Designing a minibinder against an Aha1-like domain

The binder covers a surface of the target formed by a helix, several strands and the loops around them, where nonpolar side chains lie among charged ones. The target is an Activator of Hsp90 ATPase homologue 1/2-like C-terminal domain-containing protein. All structures and binding outcomes here come from computation, not measurement.

Target sequence: MMLDPKTDLSFTRRLAAPRALIWECWTSPDHIPHFFIPAPHQVTRCDIDLRVGGRFNTTFLVEGQEMENTGVYLEVVPQTRLVFTDGYSEGWKPAPDPFMTAILDLEDDGAGGTLYTATARHRSPEARKSHEDMGFHDGWGTVADQLERYAQSLS

Starting binder, 94 residues: GLTVEEKMEEFLSYPVDDQEEAFKRYFPLDSPDAKEAFRLIQEVKKAEKAGDKKKAKKLRKKLRKVLKKVFEEREKSAKGYLKRLLEMKERRRR

Modelled complex:
């Protein structure tokens, strides 16, 4: 996948857990709440229909306030690539105010772990800059830390 | 999850060459503490290559103190990220 530095925020990280397990964590409603957002905030609902055009809907509880997130999957390549966006809801209904498309690329690291690349793609350079200023690297980096630890707890 | 101390100790358990590479990839050099931590990692690497165990030990003590600040700053930023994201979404709905 080709990165566009004008619109994309991205990092690659080694996770000490097998690729299949990282995939399972990302695609299971039962696993998502354990890692998906930085502690101490909570995922209180996760609704997944894992197919292209299927829903990926979550509710976050952030300092007593609920945050609803509605989206669909754009690509589902088992254990390899997961793409989702808030640009549509189920039925290909366009969203009024999309934020980003998330792209996860998973590769074996050659040592039983995973090379984990997380990319957020934005509609404009201004949206990219805004997301970075909000703390993309620290937020999504912390999620990767939580994912690694949670995945390890399953083996 | 891991505490700041546990995350820091895990990082410090890696060989210094691995620390240098991981720090560059994972920690943007966007604060004085991050810049100082990276500089100290490089100094530890140099001292270890020179076989100067006393200097390396001294530098690792300094590095530990600065790394604690770096990890604390990152944890605080990560906790605030969701709040700022929520504020953005609330602003757009209005």
């Amino acid at each position: 996948m080709m990165l566009d530095p004008k619109t994309d925020l991205s990092f690659t990280r080694r996770l000490a857990a097998p690729r299949a397990l990282i995939w399972e964590c990302w695609t299971s409603p039962d696993h998502i709440p354990h890692f998906f957002i930085p502690a101490p905030h909570q995922v209180t609902r996760c609704d997944i229909d894992l197919r292209v055009g299927g829903r990926f809907n979550t509710t976050f509880l952030v300092e007593g306030q609920e945050m609803e997130n509605t989206g669909v999957y754009l690509e589902v390549v088992p254990q390899t690539r997961l793409v989702f966006t808030d640009g549509y809801s189920e039925g290909w209904k366009p969203a009024p105010d999309p934020f980003m498309t998330a792209i996860l690329d998973l590769e074996d690291d050659g040592a039983g772990g995973t090379l984990y690349t997380a990319t957020a793609r934005h509609r404009s350079p201004e949206a990219r800059k805004s997301h970075e200023d909000m703390g993309f690297h620290d937020g999504w980096g912390t999620v990767a830390d939580q994912l690694e630890r949670y995945a390890q707890s399953l083996s | 999850g891991l505490t700041v101390e546990e995350k820091m100790e895990e990082f410090l358990s890696y060989p210094v060459d691995d620390q240098e590479e991981a720090f560059k990839r994972y920690f943007p050099l966007d604060s004085p503490d991050a810049k100082e931590a990276f500089r100290l990692i490089q100094e530890v690497k140099k001292a270890e290559k020179a076989g100067d165990k006393k200097k390396a030990k001294k530098l690792r003590k300094k590095l530990r103190k600065v790394l604690k600040k770096v990890f604390e700053e990152r944890e605080k930023s990560a906790k605030g990220y969701l709040k700022r994201l929520l504020e953005m979404k609330e602003r757009r709905r209005r």

The binder meets this surface mainly through its fourth helix and a loop around positions 25 to 28. Every change is made to the binder and judged against the best design so far, initially the starting sequence.

1. What do Tyr26 to Gly, Phe27 to Arg and Lys83 to Arg together do to the interaction with the target? They are predicted to tighten it. In the loop, Gly26 gives up tyrosine's hydrogen bond and packing with the target's Arg13. Where Phe27 had no stable contact, Arg27 lies against the target's His137 and Gly141 and forms a salt bridge with Asp138. On helix 4, Arg83 keeps the salt bridge to the target's Glu63 and adds packing. Arginine plausibly suits these acidic neighbors, though no single change can take the credit. All three carry forward.

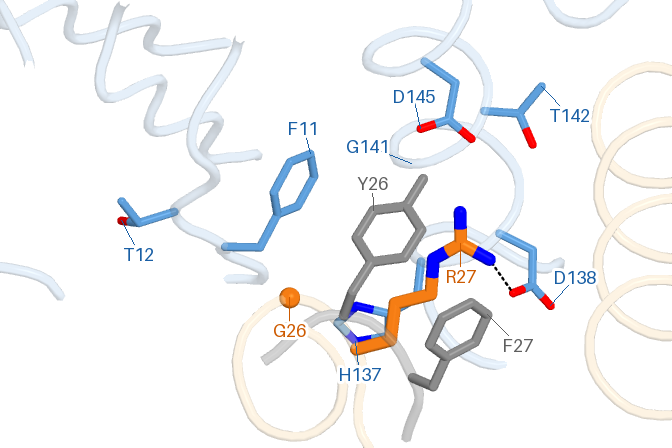
Tyr26 to Gly and Phe27 to Arg near the target's Phe11, Thr12, His137 and Asp138, with old side chains gray, new ones orange and target residues blue. Here and below, any dashes link polar atoms that lie close in one sampled model; the text goes by what most predictions agree on, which may be fewer bonds.

2. Does Tyr81 to Arg, on helix 4, help, hurt or make no difference? It hurts predicted binding badly, leaving no reliable model of the complex. Tyr81 hydrogen-bonds to the target's His131 and Trp140 and nestles among these, Met134, Gly135, Phe136 and Gly139. A flexible, charged side chain probably cannot replace a flat ring in this largely nonpolar pocket. Tyrosine stays.

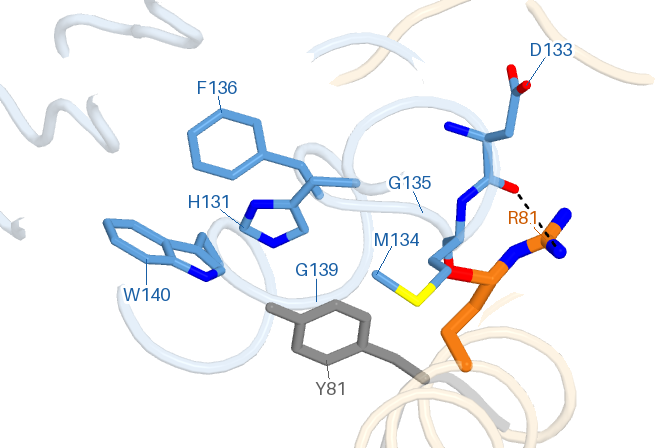
Tyr81 to Arg among the target's His131, Met134, Phe136 and Trp140.

3. Suppose Lys89, on helix 4, becomes Met. What happens to binding? It is expected to stay put. Methionine still rests on the target's Met67 but loses the hydrogen bonds to Asn69 and the Glu68 backbone. Those bonds seem dispensable, although a new salt bridge from the binder's Arg27 to the target's Asp145 may compensate. The change is not kept.

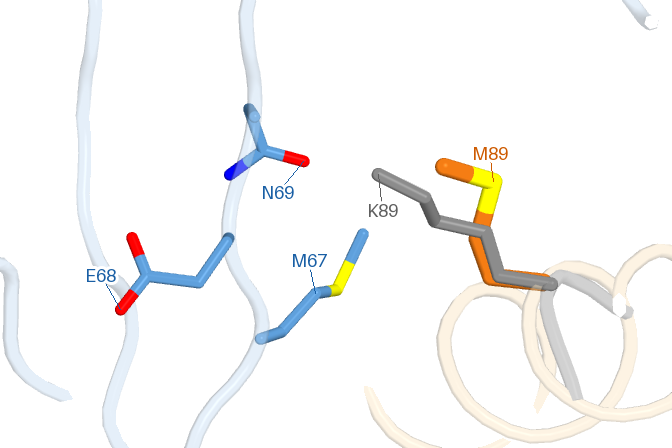
Lys89 to Met beside the target's Met67, Glu68 and Asn69.

4. How do Gly26 to Gln, Arg27 to His and Met88 to Asp affect the interaction? It holds, according to the prediction. Gln26 gains packing on the target's Arg13, while His27 keeps His137 but loses Gly141 and the Asp138 salt bridge. On helix 4, Asp88 retains the target's Met134 but not Phe99, and the binder's Arg92 stops packing against the target's Asp97. The contacts do not explain why these losses cost so little. None of the changes is kept.

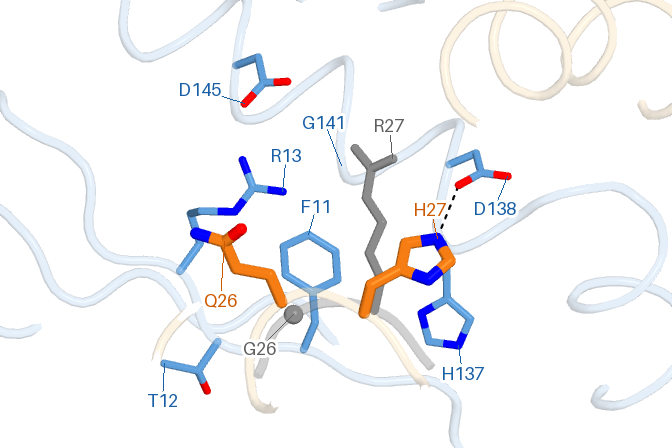
Gly26 to Gln and Arg27 to His near the target's Arg13, His137 and Asp138.

5. Is Arg25 to Lys, in the loop, helpful, harmful or neutral? It is predicted to be neutral. Arg25 sits near the like charge of the target's Arg14, whereas lysine only grazes Thr12. The positive charge is preserved, and neither residue grips much in these models. Arginine remains.

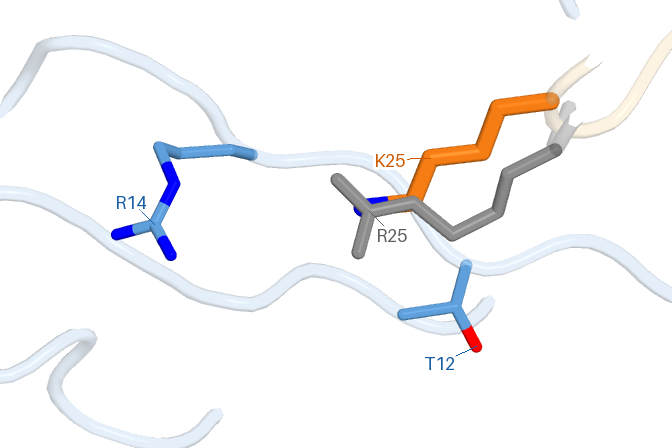
Arg25 to Lys near the target's Thr12 and Arg14.

6. If Ser77 on helix 4 is changed to Lys, what happens to binding? Predicted binding stays about level. Lysine touches the target's Asp138 but loses serine's hydrogen bond to it. The binder's Arg74 also leaves Asp138, and Arg27 trades that partner for the target's Asp145 and Thr142. The extra charge seems to reshuffle contacts without net gain, and it is not adopted.

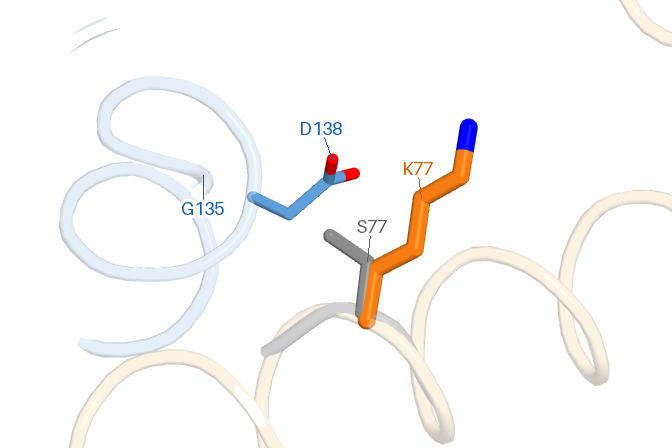
Ser77 to Lys beside the target's Gly135 and Asp138.

7. What do Ala78 to His and Arg84 to Val, both on helix 4, do to the interaction? They loosen it severely in the prediction, and no dependable pose emerges. Ala78 fits against the target's Pro38, Asp138 and Thr142, where a ring may be too bulky. Arg84 lies along the target's Met134 and hydrogen-bonds to its backbone, a bond valine's side chain cannot make. Either change could be responsible, and both are dropped.

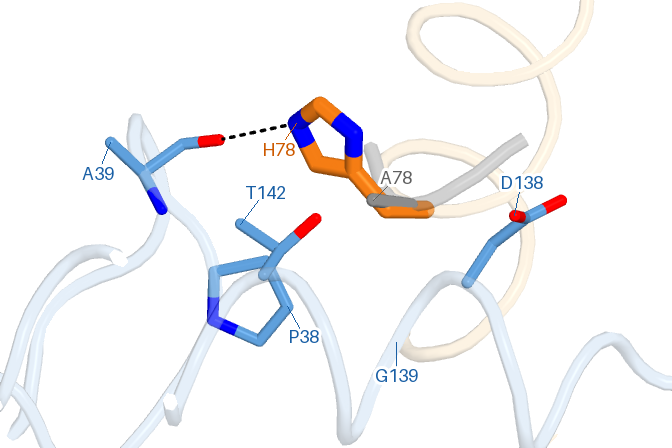
Ala78 to His near the target's Pro38, Asp138 and Thr142.

8. Do Arg74 to Asn, Leu85 to Phe and Leu86 to Tyr, all on helix 4, help, hurt or make no difference? They hurt predicted binding. Asn74 still touches the target's Asp138, and Phe85 adds Met134 to its contacts with Met67 and Phe99. Tyr86 gains a hydrogen bond to the target's Gln65 but loses Val62. Elsewhere, the binder's Arg27 and Ala78 come away from the target's Gly141 and Pro38, respectively. The larger rings may unseat the helix, but the lost charge at 74 could equally be the cause. The set is discarded.

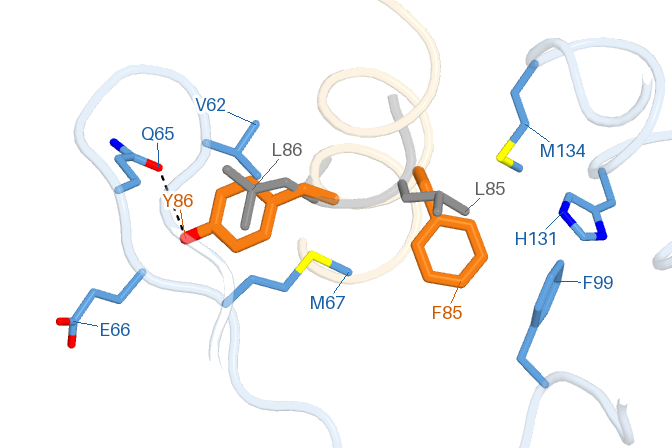
Leu85 to Phe and Leu86 to Tyr near the target's Val62, Gln65, Met67 and Phe99.

9. With Leu2 to Lys and Arg92 to Pro introduced, what happens to binding? It is predicted to decrease. Near the binder's N-terminus, Lys2 loses leucine's packing on the target's Arg149 and only brushes Glu148. At the end of helix 4, Pro92 gives up the salt bridge to the target's Asp97 and hydrogen bonds to the backbone of Asp97 and Pro98. Proline may also disturb the helix. The binder's Glu10 and Ala78 lose the target's Arg149 and Pro38, respectively. Blame cannot be divided, and neither change stays.

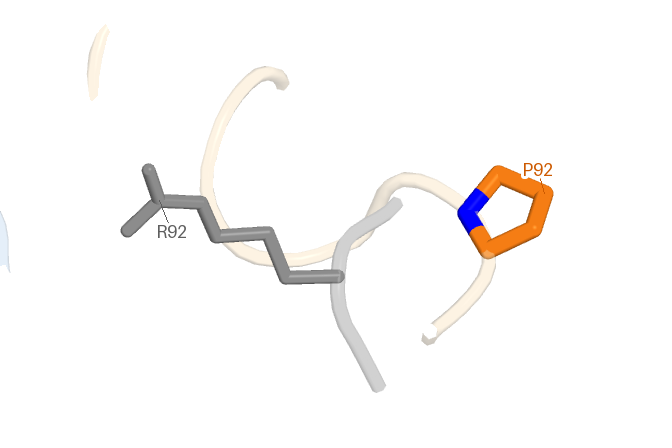
Arg92 to Pro, with the old binder laid onto the new pose and no target residue close enough to draw.

10. What does Gly26 to Thr do to the interaction? Nothing notable is predicted. Glycine skims the target's Phe11, Thr12 and His137, and threonine just reaches Arg13. The binder's Arg27 gains a hydrogen bond to the backbone of the target's Asp138, without evident benefit. This loop position appears tolerant, and glycine is retained.

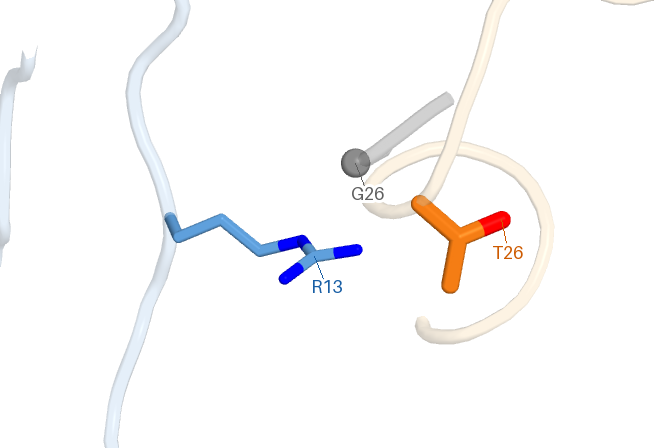
Gly26 to Thr near the target's Arg13, with the old binder laid onto the new pose.

11. Does Met88 to Arg, on helix 4, help, hurt or leave things as they are? It helps predicted binding. Arginine preserves methionine's packing on the target's Phe99 and Met134 and adds a salt bridge to Asp97. Its long stem seems to serve the nonpolar patch while its charged tip reaches the acid, something the short Asp88 of design 4 could not do. This becomes the best design so far.

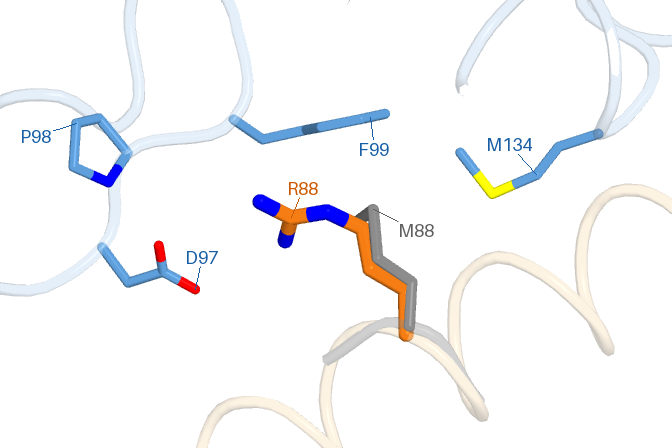
Met88 to Arg beside the target's Asp97, Pro98, Phe99 and Met134.

12. Suppose the changes are Tyr14 to Arg, Lys35 to Gln and Ser77 to Gly. What happens to binding? It is expected to stay much the same. Position 14, in a loop, and position 35, on helix 3, have no lasting target contact before or after. Gly77 loses the hydrogen bond to the target's Asp138 and hardly touches it, suggesting, as design 6 does, that this bond is expendable. Nothing carries forward.

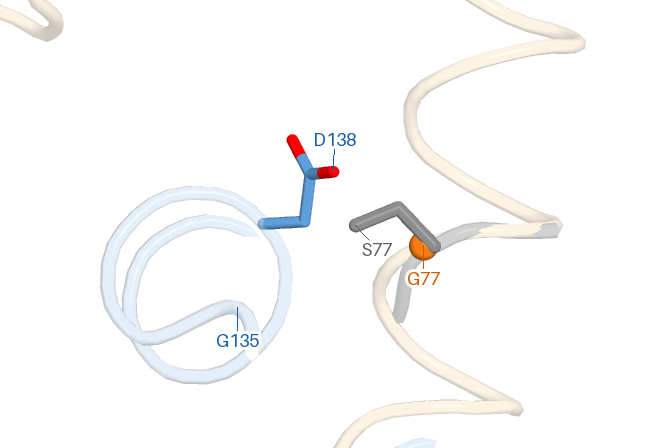
Ser77 to Gly near the target's Gly135 and Asp138.

13. How do Arg25 to His, Ala78 to Met and Tyr81 to Val affect the interaction? They are predicted to loosen it greatly, with no trustworthy pose. In the best design so far, Arg25 packs against the target's Arg13 and forms salt bridges with Asp145 and Glu148, which histidine is unlikely to sustain. Methionine may crowd the space by the target's Pro38, and valine lacks the ring and hydroxyl that engage His131 and Trp140. Design 2 makes Tyr81 a strong suspect, but any of the three could contribute. All are rejected.

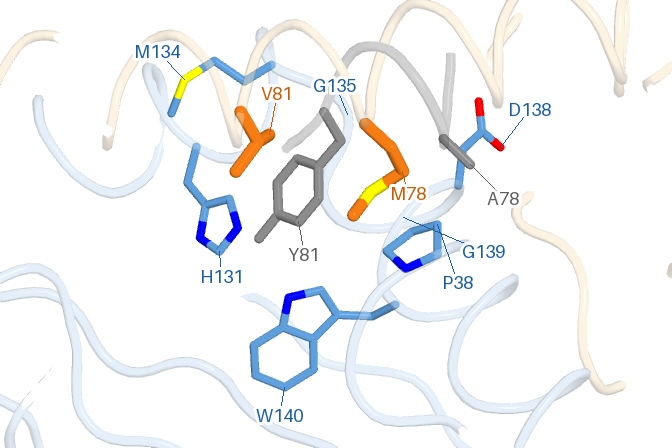
Ala78 to Met and Tyr81 to Val near the target's Pro38, His131, Met134 and Trp140.

14. Are Val44 to Leu and Ser77 to Gly helpful, harmful or neutral? The pair is predicted to help. Position 44, on helix 3, has no stable target contact with either side chain, and Gly77 again lets go of the target's Asp138. The binder's Arg74 also loses its packing there, while Arg88 and Arg92 approach the like charge of the target's Arg123. These contacts do not explain the gain. Leucine might improve the binder's own packing, but it is never tested alone. Both changes carry forward.

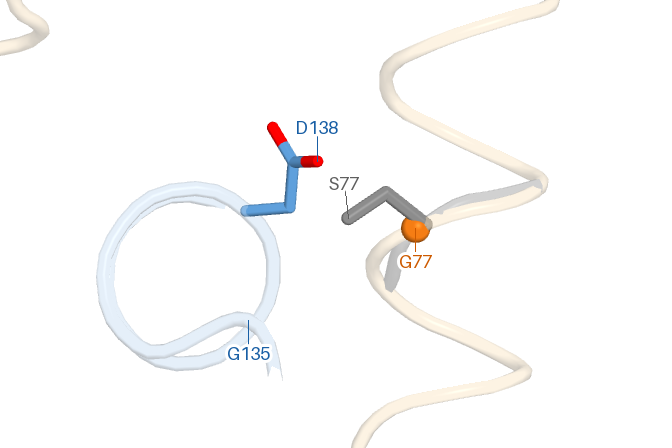
Ser77 to Gly beside the target's Gly135 and Asp138.

15. If Arg74 alone is changed to Asn, what happens to binding? Predicted binding falls sharply. Arginine only grazes the target's Asp138 and Thr142, whereas asparagine packs against Asp138 and hydrogen-bonds to it. However, the binder's Arg25 loses its contacts with the target's Arg13 and Glu148, and the binder's Glu10 nears the like charge of Glu148. Arg74 may help position the loop or supply charge near an acidic surface, which would also fit design 8. Arginine stays.

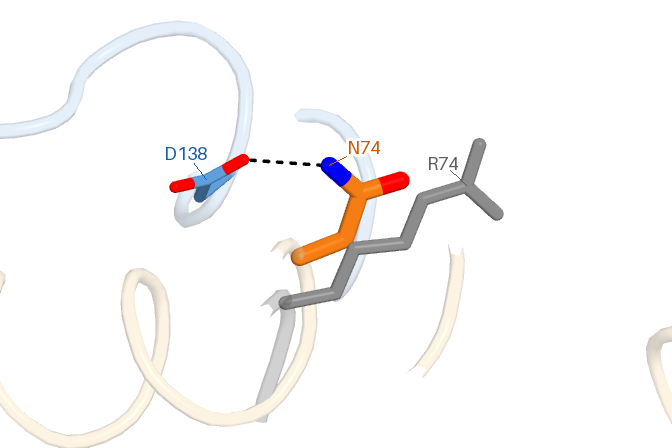
Arg74 to Asn beside the target's Asp138.

Design 14 is the best overall, with a confidently modelled interface and far better predicted binding than the start. It carries Tyr26 to Gly, Phe27 to Arg, Val44 to Leu, Ser77 to Gly, Lys83 to Arg and Met88 to Arg.

Final binder: GLTVEEKMEEFLSYPVDDQEEAFKRGRPLDSPDAKEAFRLIQELKKAEKAGDKKKAKKLRKKLRKVLKKVFEEREKGAKGYLRRLLERKERRRR

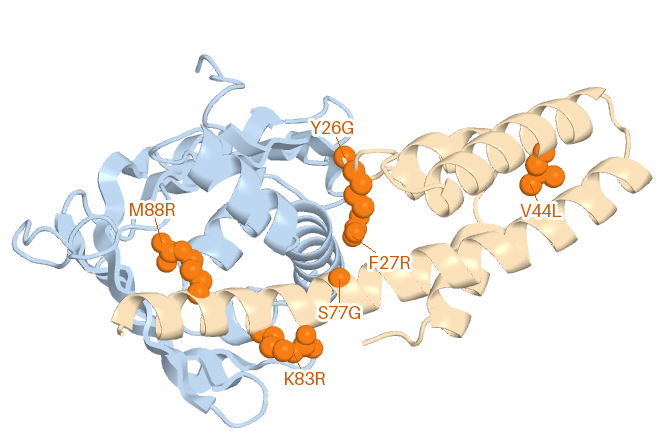
The whole final complex, with the target pale blue, the binder pale orange and side chains that differ from the start as orange spheres.

For this target, the predictions favor a helix anchored by Tyr81 in the pocket around the target's His131 and Trp140. Beside it, small Ala78 fits against the target's Pro38, and leucines at 82, 85 and 86 cover the nonpolar surface that includes Ile37, Phe60, Val62, Met67 and Phe99. Leu82 is never varied, so its role is inferred from contacts alone.

Around that core, the predictions favor arginines facing the target's acids: 88 and 92 toward Asp97, 83 toward Glu63, and 25 and 27 toward Asp138, Asp145 and Glu148. Arg88 has the clearest support, and Arg74 is worth keeping despite its scant contact. Binder positions 26, 77 and 89 appear more forgiving. The predictions argue against replacing Tyr81 or putting asparagine at 74. Less certainly, since these changes come only in combinations, they also disfavor bulk at 78, rings at 85 and 86, valine at 84, lysine at 2 and proline at 92.